The target is the regulatory protein RecX from Tepidimonas, and its site poses a problem of mixed chemistry. A patch of leucine, alanine and tryptophan lies among arginines, acidic side chains and exposed backbone groups, so a binder has to cover a greasy surface while accommodating both signs of charge around it.

Target sequence: MRRLTRSEAAHDPHAPAEPGRTGRDGPSLRARALRLLARRDHTRTELAQRLAPYADDEAALQAVLDECAAKGWLDEQRAVEAHLHRRGQRLGAARLSAELRARGIDGEALAQARAWAEATEAQRAQAVWARRFGQPPHDVTERARQQRFLLARGFAPEVVRRVVPQVVDGGDGAPGDDG

The starting design, a 67-residue minibinder with two helices: MTIFDKTLLGLIKIRHAINALLYEAGAEGGEDSPNAQYMRKVRKEFKKFQKKVKKIVAKYAKKARAQ

This is the structural model for those sequences.
């Protein structure tokens, strides 16, 4: 049994178990960044958060992030586009905006993404409705269920009212019925 | 940069190309178009390949550091 000394106590509970090991025995901070970026695009804020446990200090972290950005491996516009493609076909504009803001997107980039999401929201809600239900509701209970499904995905109530068809006796389900 | 870093960069470049083609297919014919469906299948297989390559990179990068 190997007896451990005070070096075991140097594993600060606030630091990840790997920071000291990654300096020499584990992947470099750059290698870790490339592994993450290989899987998908990231915002700078996202990548910073995921790399922070393995960085020796803030300067080392920022240096790797700056290199990734300068080389085009980290690109905010591409990360936003990827997010909208992955999430946007199934989510309302408010939800998409909140997700992007949580990932550090602000200013003009957020405004552009929000504008696109709002402008396309009814079309996206209609596509989601058609794929999931495809049939007008037969009664009030079913209409409410269809509306709750879309609302849960963050579509605006005004959009949901236009997209979900009226009950059989008087409604059709055409998008834009509420005008 | 190590050969391991360059391998990961290769994966990044391929992923960007696949996504660009998938986005183009979706914009042209819609998300359910035959081309978009095809590109989603290609992306799925690339993710499997990428996972395998990342394991190889990790194994051999560790061996190289030990030497």
């Amino acid at each position: 049994m190997r007896r451990l000394t005070r070096s075991e106590a140097a594993h600060d509970p606030h630091a990840p178990a790997e920071p000291g090991r990654t300096g020499r025995d584990g992947p470099s901070l750059r290698a870790r960044a490339l592994r993450l970026l290989a899987r998908r695009d990231h915002t700078r804020t996202e990548l910073a958060q995921r790399l922070a446990p393995y960085a020796d200090d803030e300067a080392a972290l920022q240096a790797v992030l700056d290199e990734c950005a300068a080389k085009g491996w980290l690109d905010e516009q591409r990360a936003v586009e990827a997010h909208l493609h992955r999430r946007g076909q199934r989510l309302g504009a408010a939800r998409l905006s909140a997700e992007l803001r949580a990932r550090g997107i602000d200013g003009e980039a957020l405004a552009q993404a929000r504008a696109w999401a709002e402008a396309t929201e009814a079309q996206r809600a209609q596509a989601v409705w058609a794929r999931r239900f495809g049939q007008p509701p037969h009664d009030v209970t079913e209409r409410a269920r269809q509306q709750r499904f879309l609302l849960a995905r963050g579509f605006a109530p005004e959009v949901v009212r236009r997209v979900v068809p009226q009950v059989v006796d008087g409604g059709d389900g055409a998008p834009g019925d509420d005008g | 940069m190590t050969i391991f870093d360059k391998t990961l960069l290769g994966l990044i470049k391929i992923r960007h190309a696949i996504n660009a083609l998938l986005y183009e297919a979706g914009a042209e014919g819609g998300e359910d178009s035959p081309n978009a469906q095809y590109m989603r299948k290609v992306r799925k297989e690339f993710k499997k390949f990428q996972k395998k390559v990342k394991k190889i990179v990790a194994k051999y990068a560790k061996k190289a550091r030990a030497q």

All structures and outcomes here are computed, and none has been confirmed by experiment. Each candidate is made from the best design so far, the parent, and compared with it.

Mutating binder Arg15 to Glu renders the design far less sticky toward the target in the prediction. From the first helix, the arginine hydrogen-bonds to the backbone of target Leu37 and Ala38, lies against Ala38, Arg39 and Arg40, and forms a salt bridge with Asp41. Glutamate can supply neither the hydrogen bonds nor the salt bridge, and the candidate has no reliable docked position. This parent seems unable to spare those interactions.

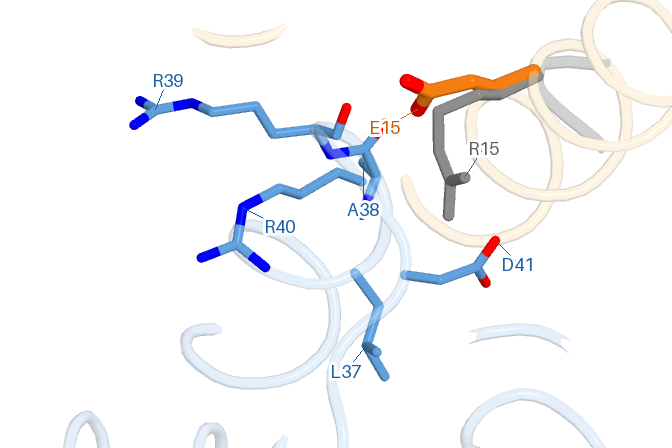
Arg15 to Glu, overlaid on the parent's pose, with the old side chain gray, the new one orange and target Leu37 through Asp41 blue. Throughout, dashed lines are the polar contacts of just the one model drawn; only those that persist from model to model count as bonds in the text.

Introducing Leu8 to Ile is expected to lower binding sharply. Binder Leu8, on the first helix, rests against target Leu34 and Arg35. Isoleucine is just as greasy but branches closer to the backbone, so shape or helix stability may be at issue. No trustworthy complex emerges to tell which.

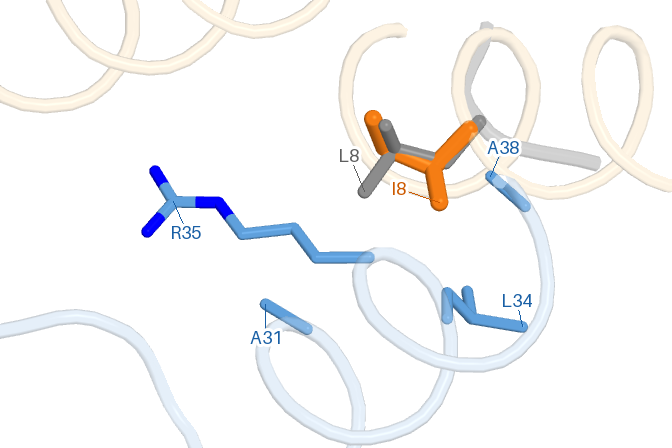
Leu8 to Ile, overlaid on the parent's pose beside target Ala31, Leu34, Arg35 and Ala38.

Following Asp5 to Leu and Glu31 to Asn, the modelled complex is much less stable. In the parent, Asp5 on the first helix leans on target Leu34, while Glu31 in the binder's loop only grazes target Gln89. Placing leucine beside leucine looks reasonable, yet the candidate finds no convincing placement. The contacts do not explain this, and neither mutation can be blamed alone.

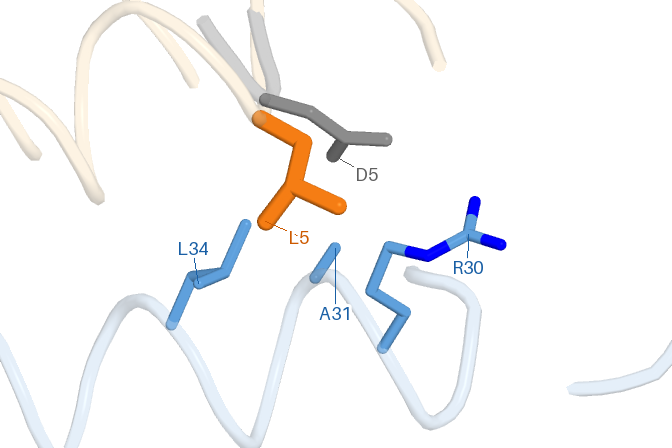
Asp5 to Leu, overlaid on the parent's pose near target Arg30, Ala31 and Leu34.

Leu8 to Lys is predicted to weaken binding greatly. The mutation puts a positive charge where binder leucine covered target Leu34 and Arg35, and the docking becomes uncertain. Together with the isoleucine result, this suggests that the position needs both leucine's shape and its nonpolar character.

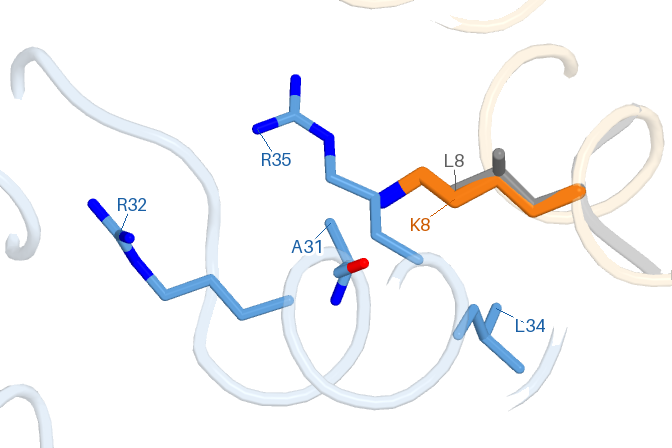
Leu8 to Lys, overlaid on the parent's pose beside target Ala31, Arg32, Leu34 and Arg35.

Combining Leu8 to Arg with Arg15 to Lys makes the binder far less sticky in the model, with no dependable pose. Arginine at binder position 8 would bring like charge toward target Arg35. Lysine at position 15 keeps its charge but lacks the broad guanidinium group that can donate hydrogen bonds in several directions. Either change could contribute, and the starting design remains the parent.

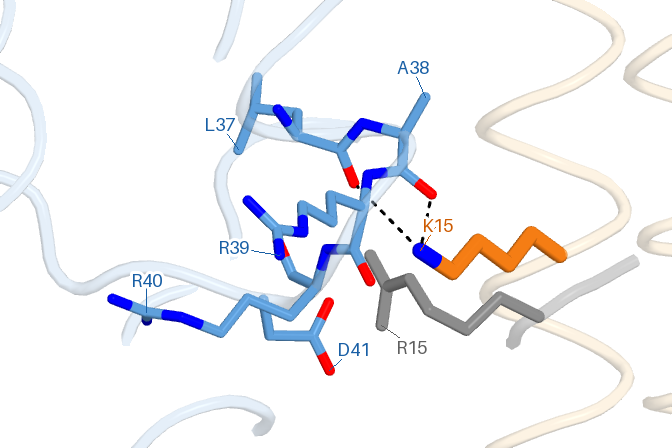
Arg15 to Lys, with target Leu37 through Asp41.

Introducing Asp32 to Gly and Lys54 to Ile raises predicted binding by a large margin. Binder position 32, in the loop, has no lasting target contact before or after. On the second helix, Lys54 brushes target Arg35 and Arg39, whereas Ile54 brushes Ala38 and Arg39. Removing a positive charge near those arginines may ease repulsion, and glycine may relax the loop, but the two effects cannot be separated. Both mutations pass into the new parent.

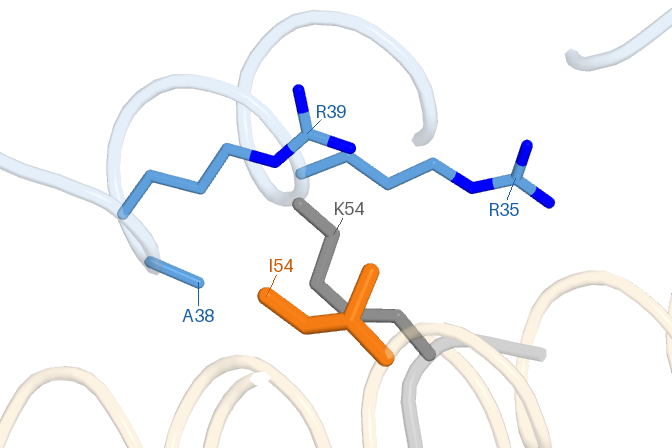
Lys54 to Ile, with target Arg35, Ala38 and Arg39.

After Arg65 to Ile, the computed complex is less stable. Near the end of the binder's second helix, Arg65 lies against target Gly26 and Pro27, despite the like charge of target Arg35 nearby. Isoleucine removes that charge but only skims target Gly26. A stiff, branched side chain may be a poor fit for this helix end, and the parent is kept.

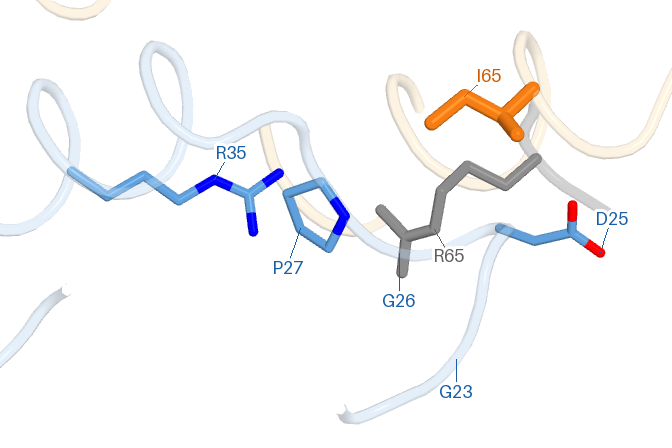
Arg65 to Ile, with target Asp25, Gly26, Pro27 and Arg35.

Gln50 to Ala is predicted to leave binding about unchanged. The glutamine, on the second helix, hydrogen-bonds to the backbone of target Ala38. Alanine loses touch with the target, while binder Arg15 gains packing against target Asp41. The hydrogen bond appears dispensable, but with no advantage the mutation is not carried forward.

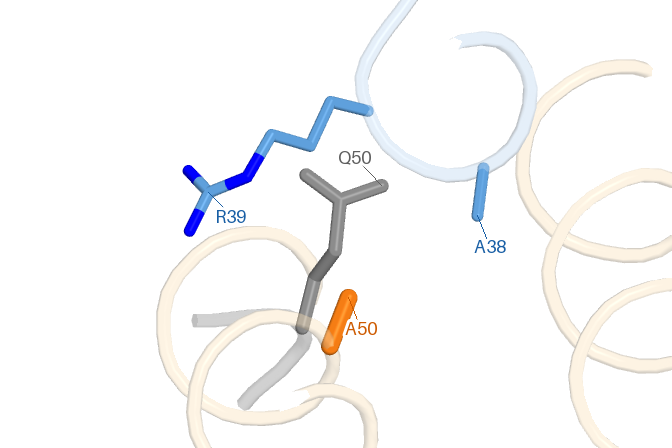
Gln50 to Ala, with target Ala38 and Arg39.

Together, Arg15 to Gln and His16 to Gly render the modelled binder far less sticky. In the parent, Arg15 engages the target's backbone and Asp41, and its neighbour His16 hydrogen-bonds to target Asp41 and Arg78. Glutamine is shorter than arginine and uncharged, while glycine has no side chain and tends to loosen a helix. The candidate cannot be placed with confidence, plausibly because this whole polar cluster is disturbed at once.

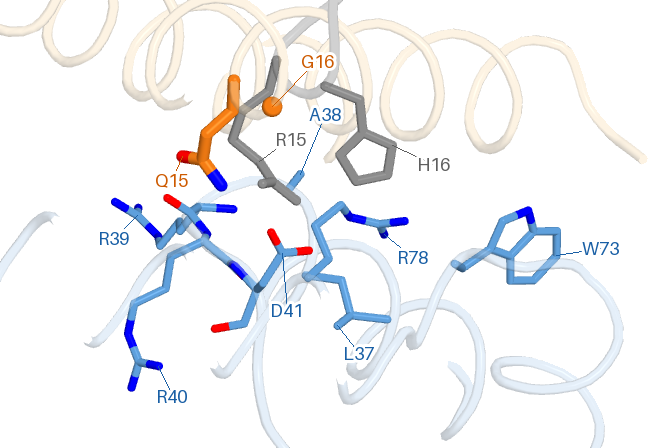
Arg15 to Gln and His16 to Gly, with target Leu37 through Asp41, Trp73 and Arg78.

Introducing Leu9 to Val is expected to raise binding. At this position on the first helix, valine keeps leucine's contacts with target Leu34 and Trp73, and binder Ile12 now reaches Trp73 as well. The smaller side chain may let the helix settle more closely over the tryptophan. This candidate becomes the parent.

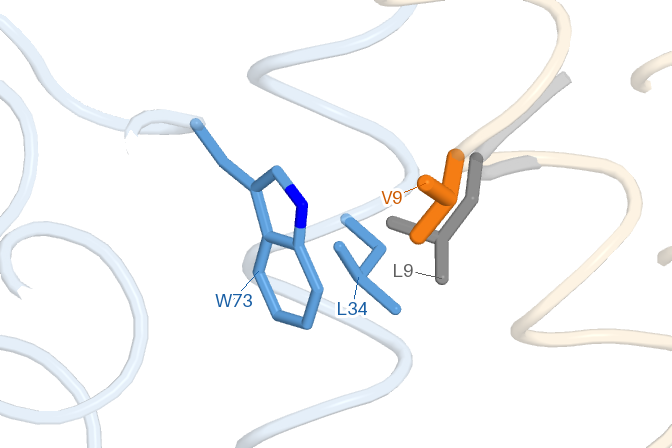
Leu9 to Val, with target Leu34 and Trp73.

Following Leu8 to Phe and Ile12 to Ala, the predicted complex is less stable. Phe8 spreads over target Leu34, Leu37, Ala38 and Trp73, taking over the surface that Ile12 covered, while Ala12 only grazes target Asp41 and Arg78. The binder shifts, bringing its Met1 and Asp5 onto target Lys71, where Asp5 forms a salt bridge. Meanwhile Met1 leaves target Trp73, and binder Asp5 and Val9 leave target Leu34. Moving bulk along the helix apparently spoils its seating, and neither mutation is kept.

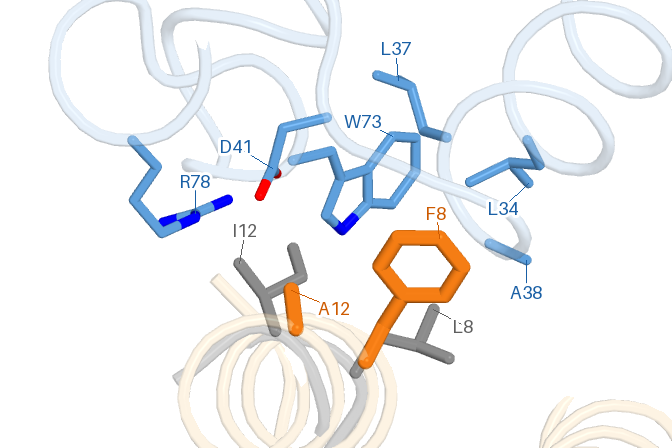
Leu8 to Phe and Ile12 to Ala, with the parent overlaid on the new pose beside target Leu34, Leu37, Ala38 and Trp73.

Arg65 to Ala is computed to leave binding essentially as it is. In this parent, Arg65 hydrogen-bonds to the backbone of target Asp25 and lies along Asp25, Gly26 and Pro27. Alanine gives up all of this, along with the like charge near target Arg35. Lost arginine contacts are therefore unlikely to explain the isoleucine result by themselves, although the parents differ. Arg65 stays.

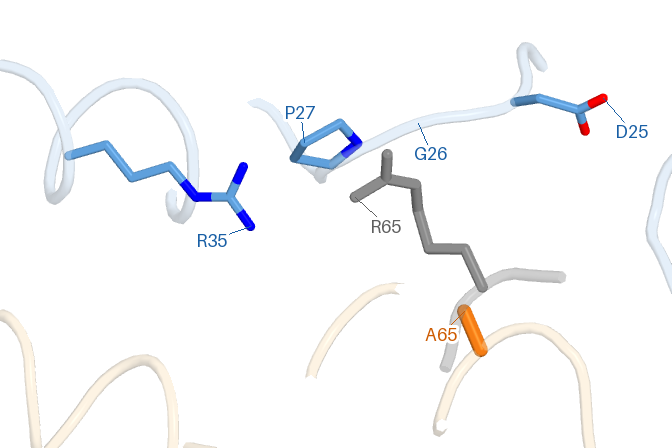
Arg65 to Ala, with target Asp25, Gly26, Pro27 and Arg35.

Val9 to Leu with Tyr23 to Ser makes the binder less sticky in the prediction. Leu9 still meets target Leu34 and Trp73, but binder Ile12 loses the tryptophan again. Farther along the first helix, serine cannot replace the tyrosine ring's packing against target Glu81 and His85. Undoing the valine probably accounts for some of the loss, so the share due to Tyr23 is unknown.

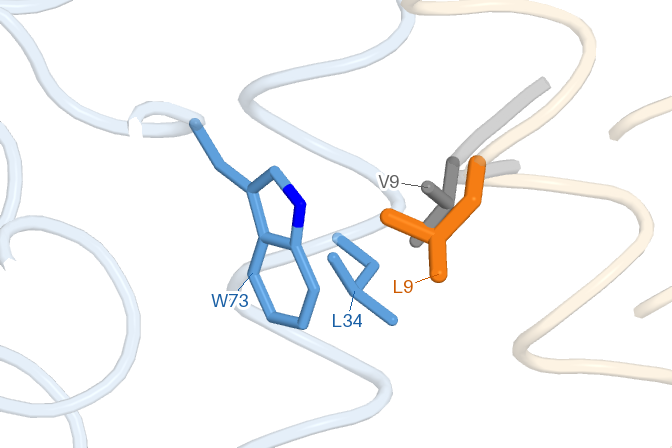
Val9 to Leu, with target Leu34 and Trp73.

Introducing Lys13 to Ala leaves predicted binding intact. Neither side chain at this first-helix position keeps contact with the target. Elsewhere, binder Leu8 gains contact with target Ala38, binder His16 loses its hydrogen bond to target Asp41, and binder Arg15 comes near the like charge of target Arg78. These rearrangements bring no clear net change, and the parent stands.

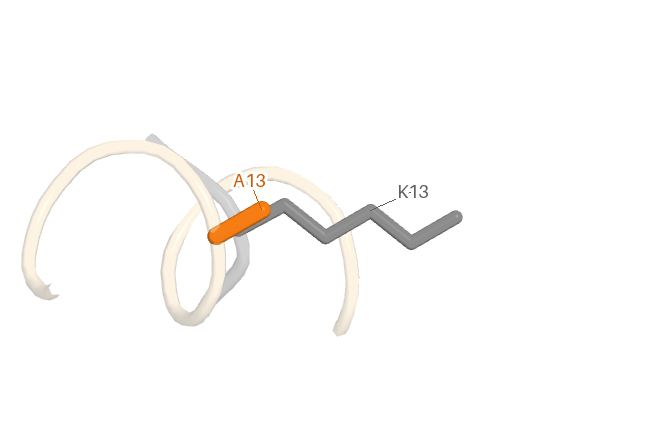
Lys13 to Ala, with no target residue near enough to be drawn.

Following Ala20 to Asp and Gly26 to Ile, both on the binder's first helix, the modelled complex is more stable. Neither original residue has a persistent target contact. Asp20 forms a salt bridge with target Arg78, though it also sits near the like charge of Glu81, and Ile26 rests on target His85. Binder His16 gives up its hydrogen bond to Arg78, while binder Arg15 adds one to the backbone of target Arg40. The gain may come from the salt bridge, the added packing or a firmer helix without glycine. Both mutations are carried forward.

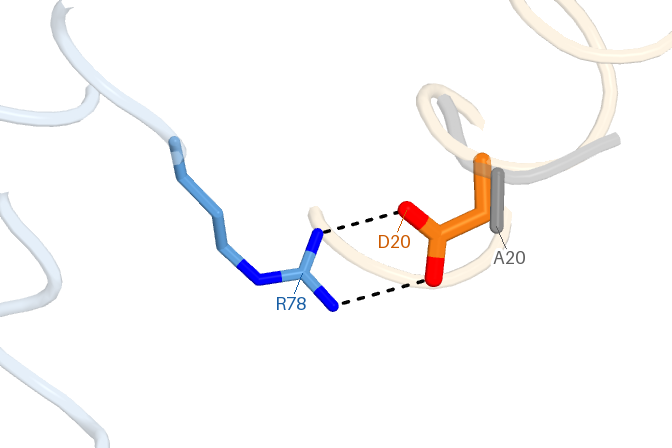
Ala20 to Asp, with target Arg78.

Arg15 to Asp is predicted to leave binding about the same. The arginine's backbone hydrogen bonds, packing and salt bridge all disappear, and aspartate sits near the like charge of target Asp41. Binder Leu8 and Ile54 gain contact with target Ala38, and binder Lys47 hydrogen-bonds to the backbone of target Arg39. Binder Asp20 moves away from target Glu81, and binder Glu31 from target Gln89. The contacts do not fully explain the contrast with glutamate, but this parent may have enough support elsewhere to absorb a loss that the starting design could not. The mutation is not adopted.

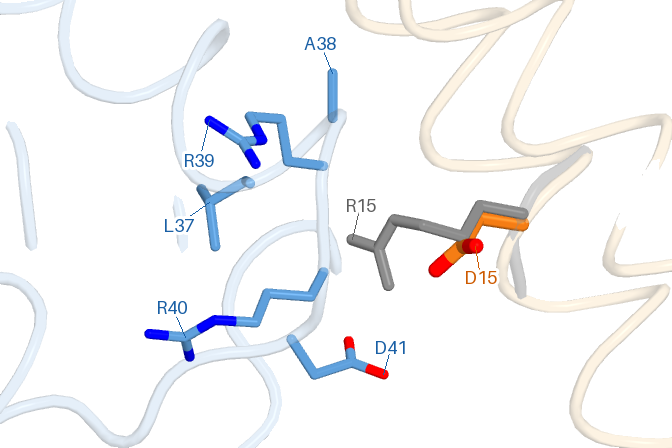
Arg15 to Asp, with target Leu37 through Asp41.

The best design overall carries Leu9 to Val, Ala20 to Asp, Gly26 to Ile, Asp32 to Gly and Lys54 to Ile. It is predicted to bind far better than the starting design, and its interface is modelled with confidence.

Its sequence: MTIFDKTLVGLIKIRHAINDLLYEAIAEGGEGSPNAQYMRKVRKEFKKFQKKVIKIVAKYAKKARAQ

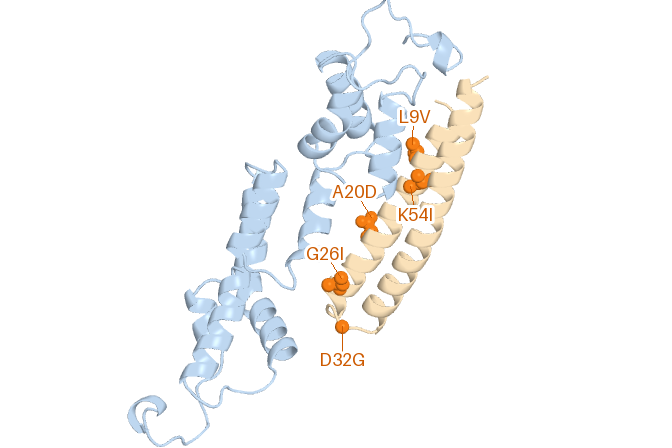
The whole final complex, with the target pale blue, the binder pale orange and the side chains that differ from the start as orange spheres.

The predictions favor a helix that fits closely over target Leu34, Leu37, Ala38 and Trp73, with leucine at binder position 8, the smaller valine at 9 and isoleucine at 12. Beside this core, binder Arg15 and His16 supply hydrogen bonds around target Asp41. Arginine is the safer choice at 15, although the best design tolerates aspartate. The predictions also favor an acid at 20 facing target Arg78 together with isoleucine at 26 on target His85, and isoleucine at 54 near target Arg39 together with glycine at 32. Each of these is supported only as a pair. Binder Asp5 and Tyr23 are worth keeping, though neither is tested alone, while positions 13, 50 and 65 each accept alanine.

The changes to avoid, on these predictions, are positive charge or branching near the backbone at position 8, shifting bulk from 12 to 8, stripping the polar contacts of 15 and 16 together, and isoleucine at 65.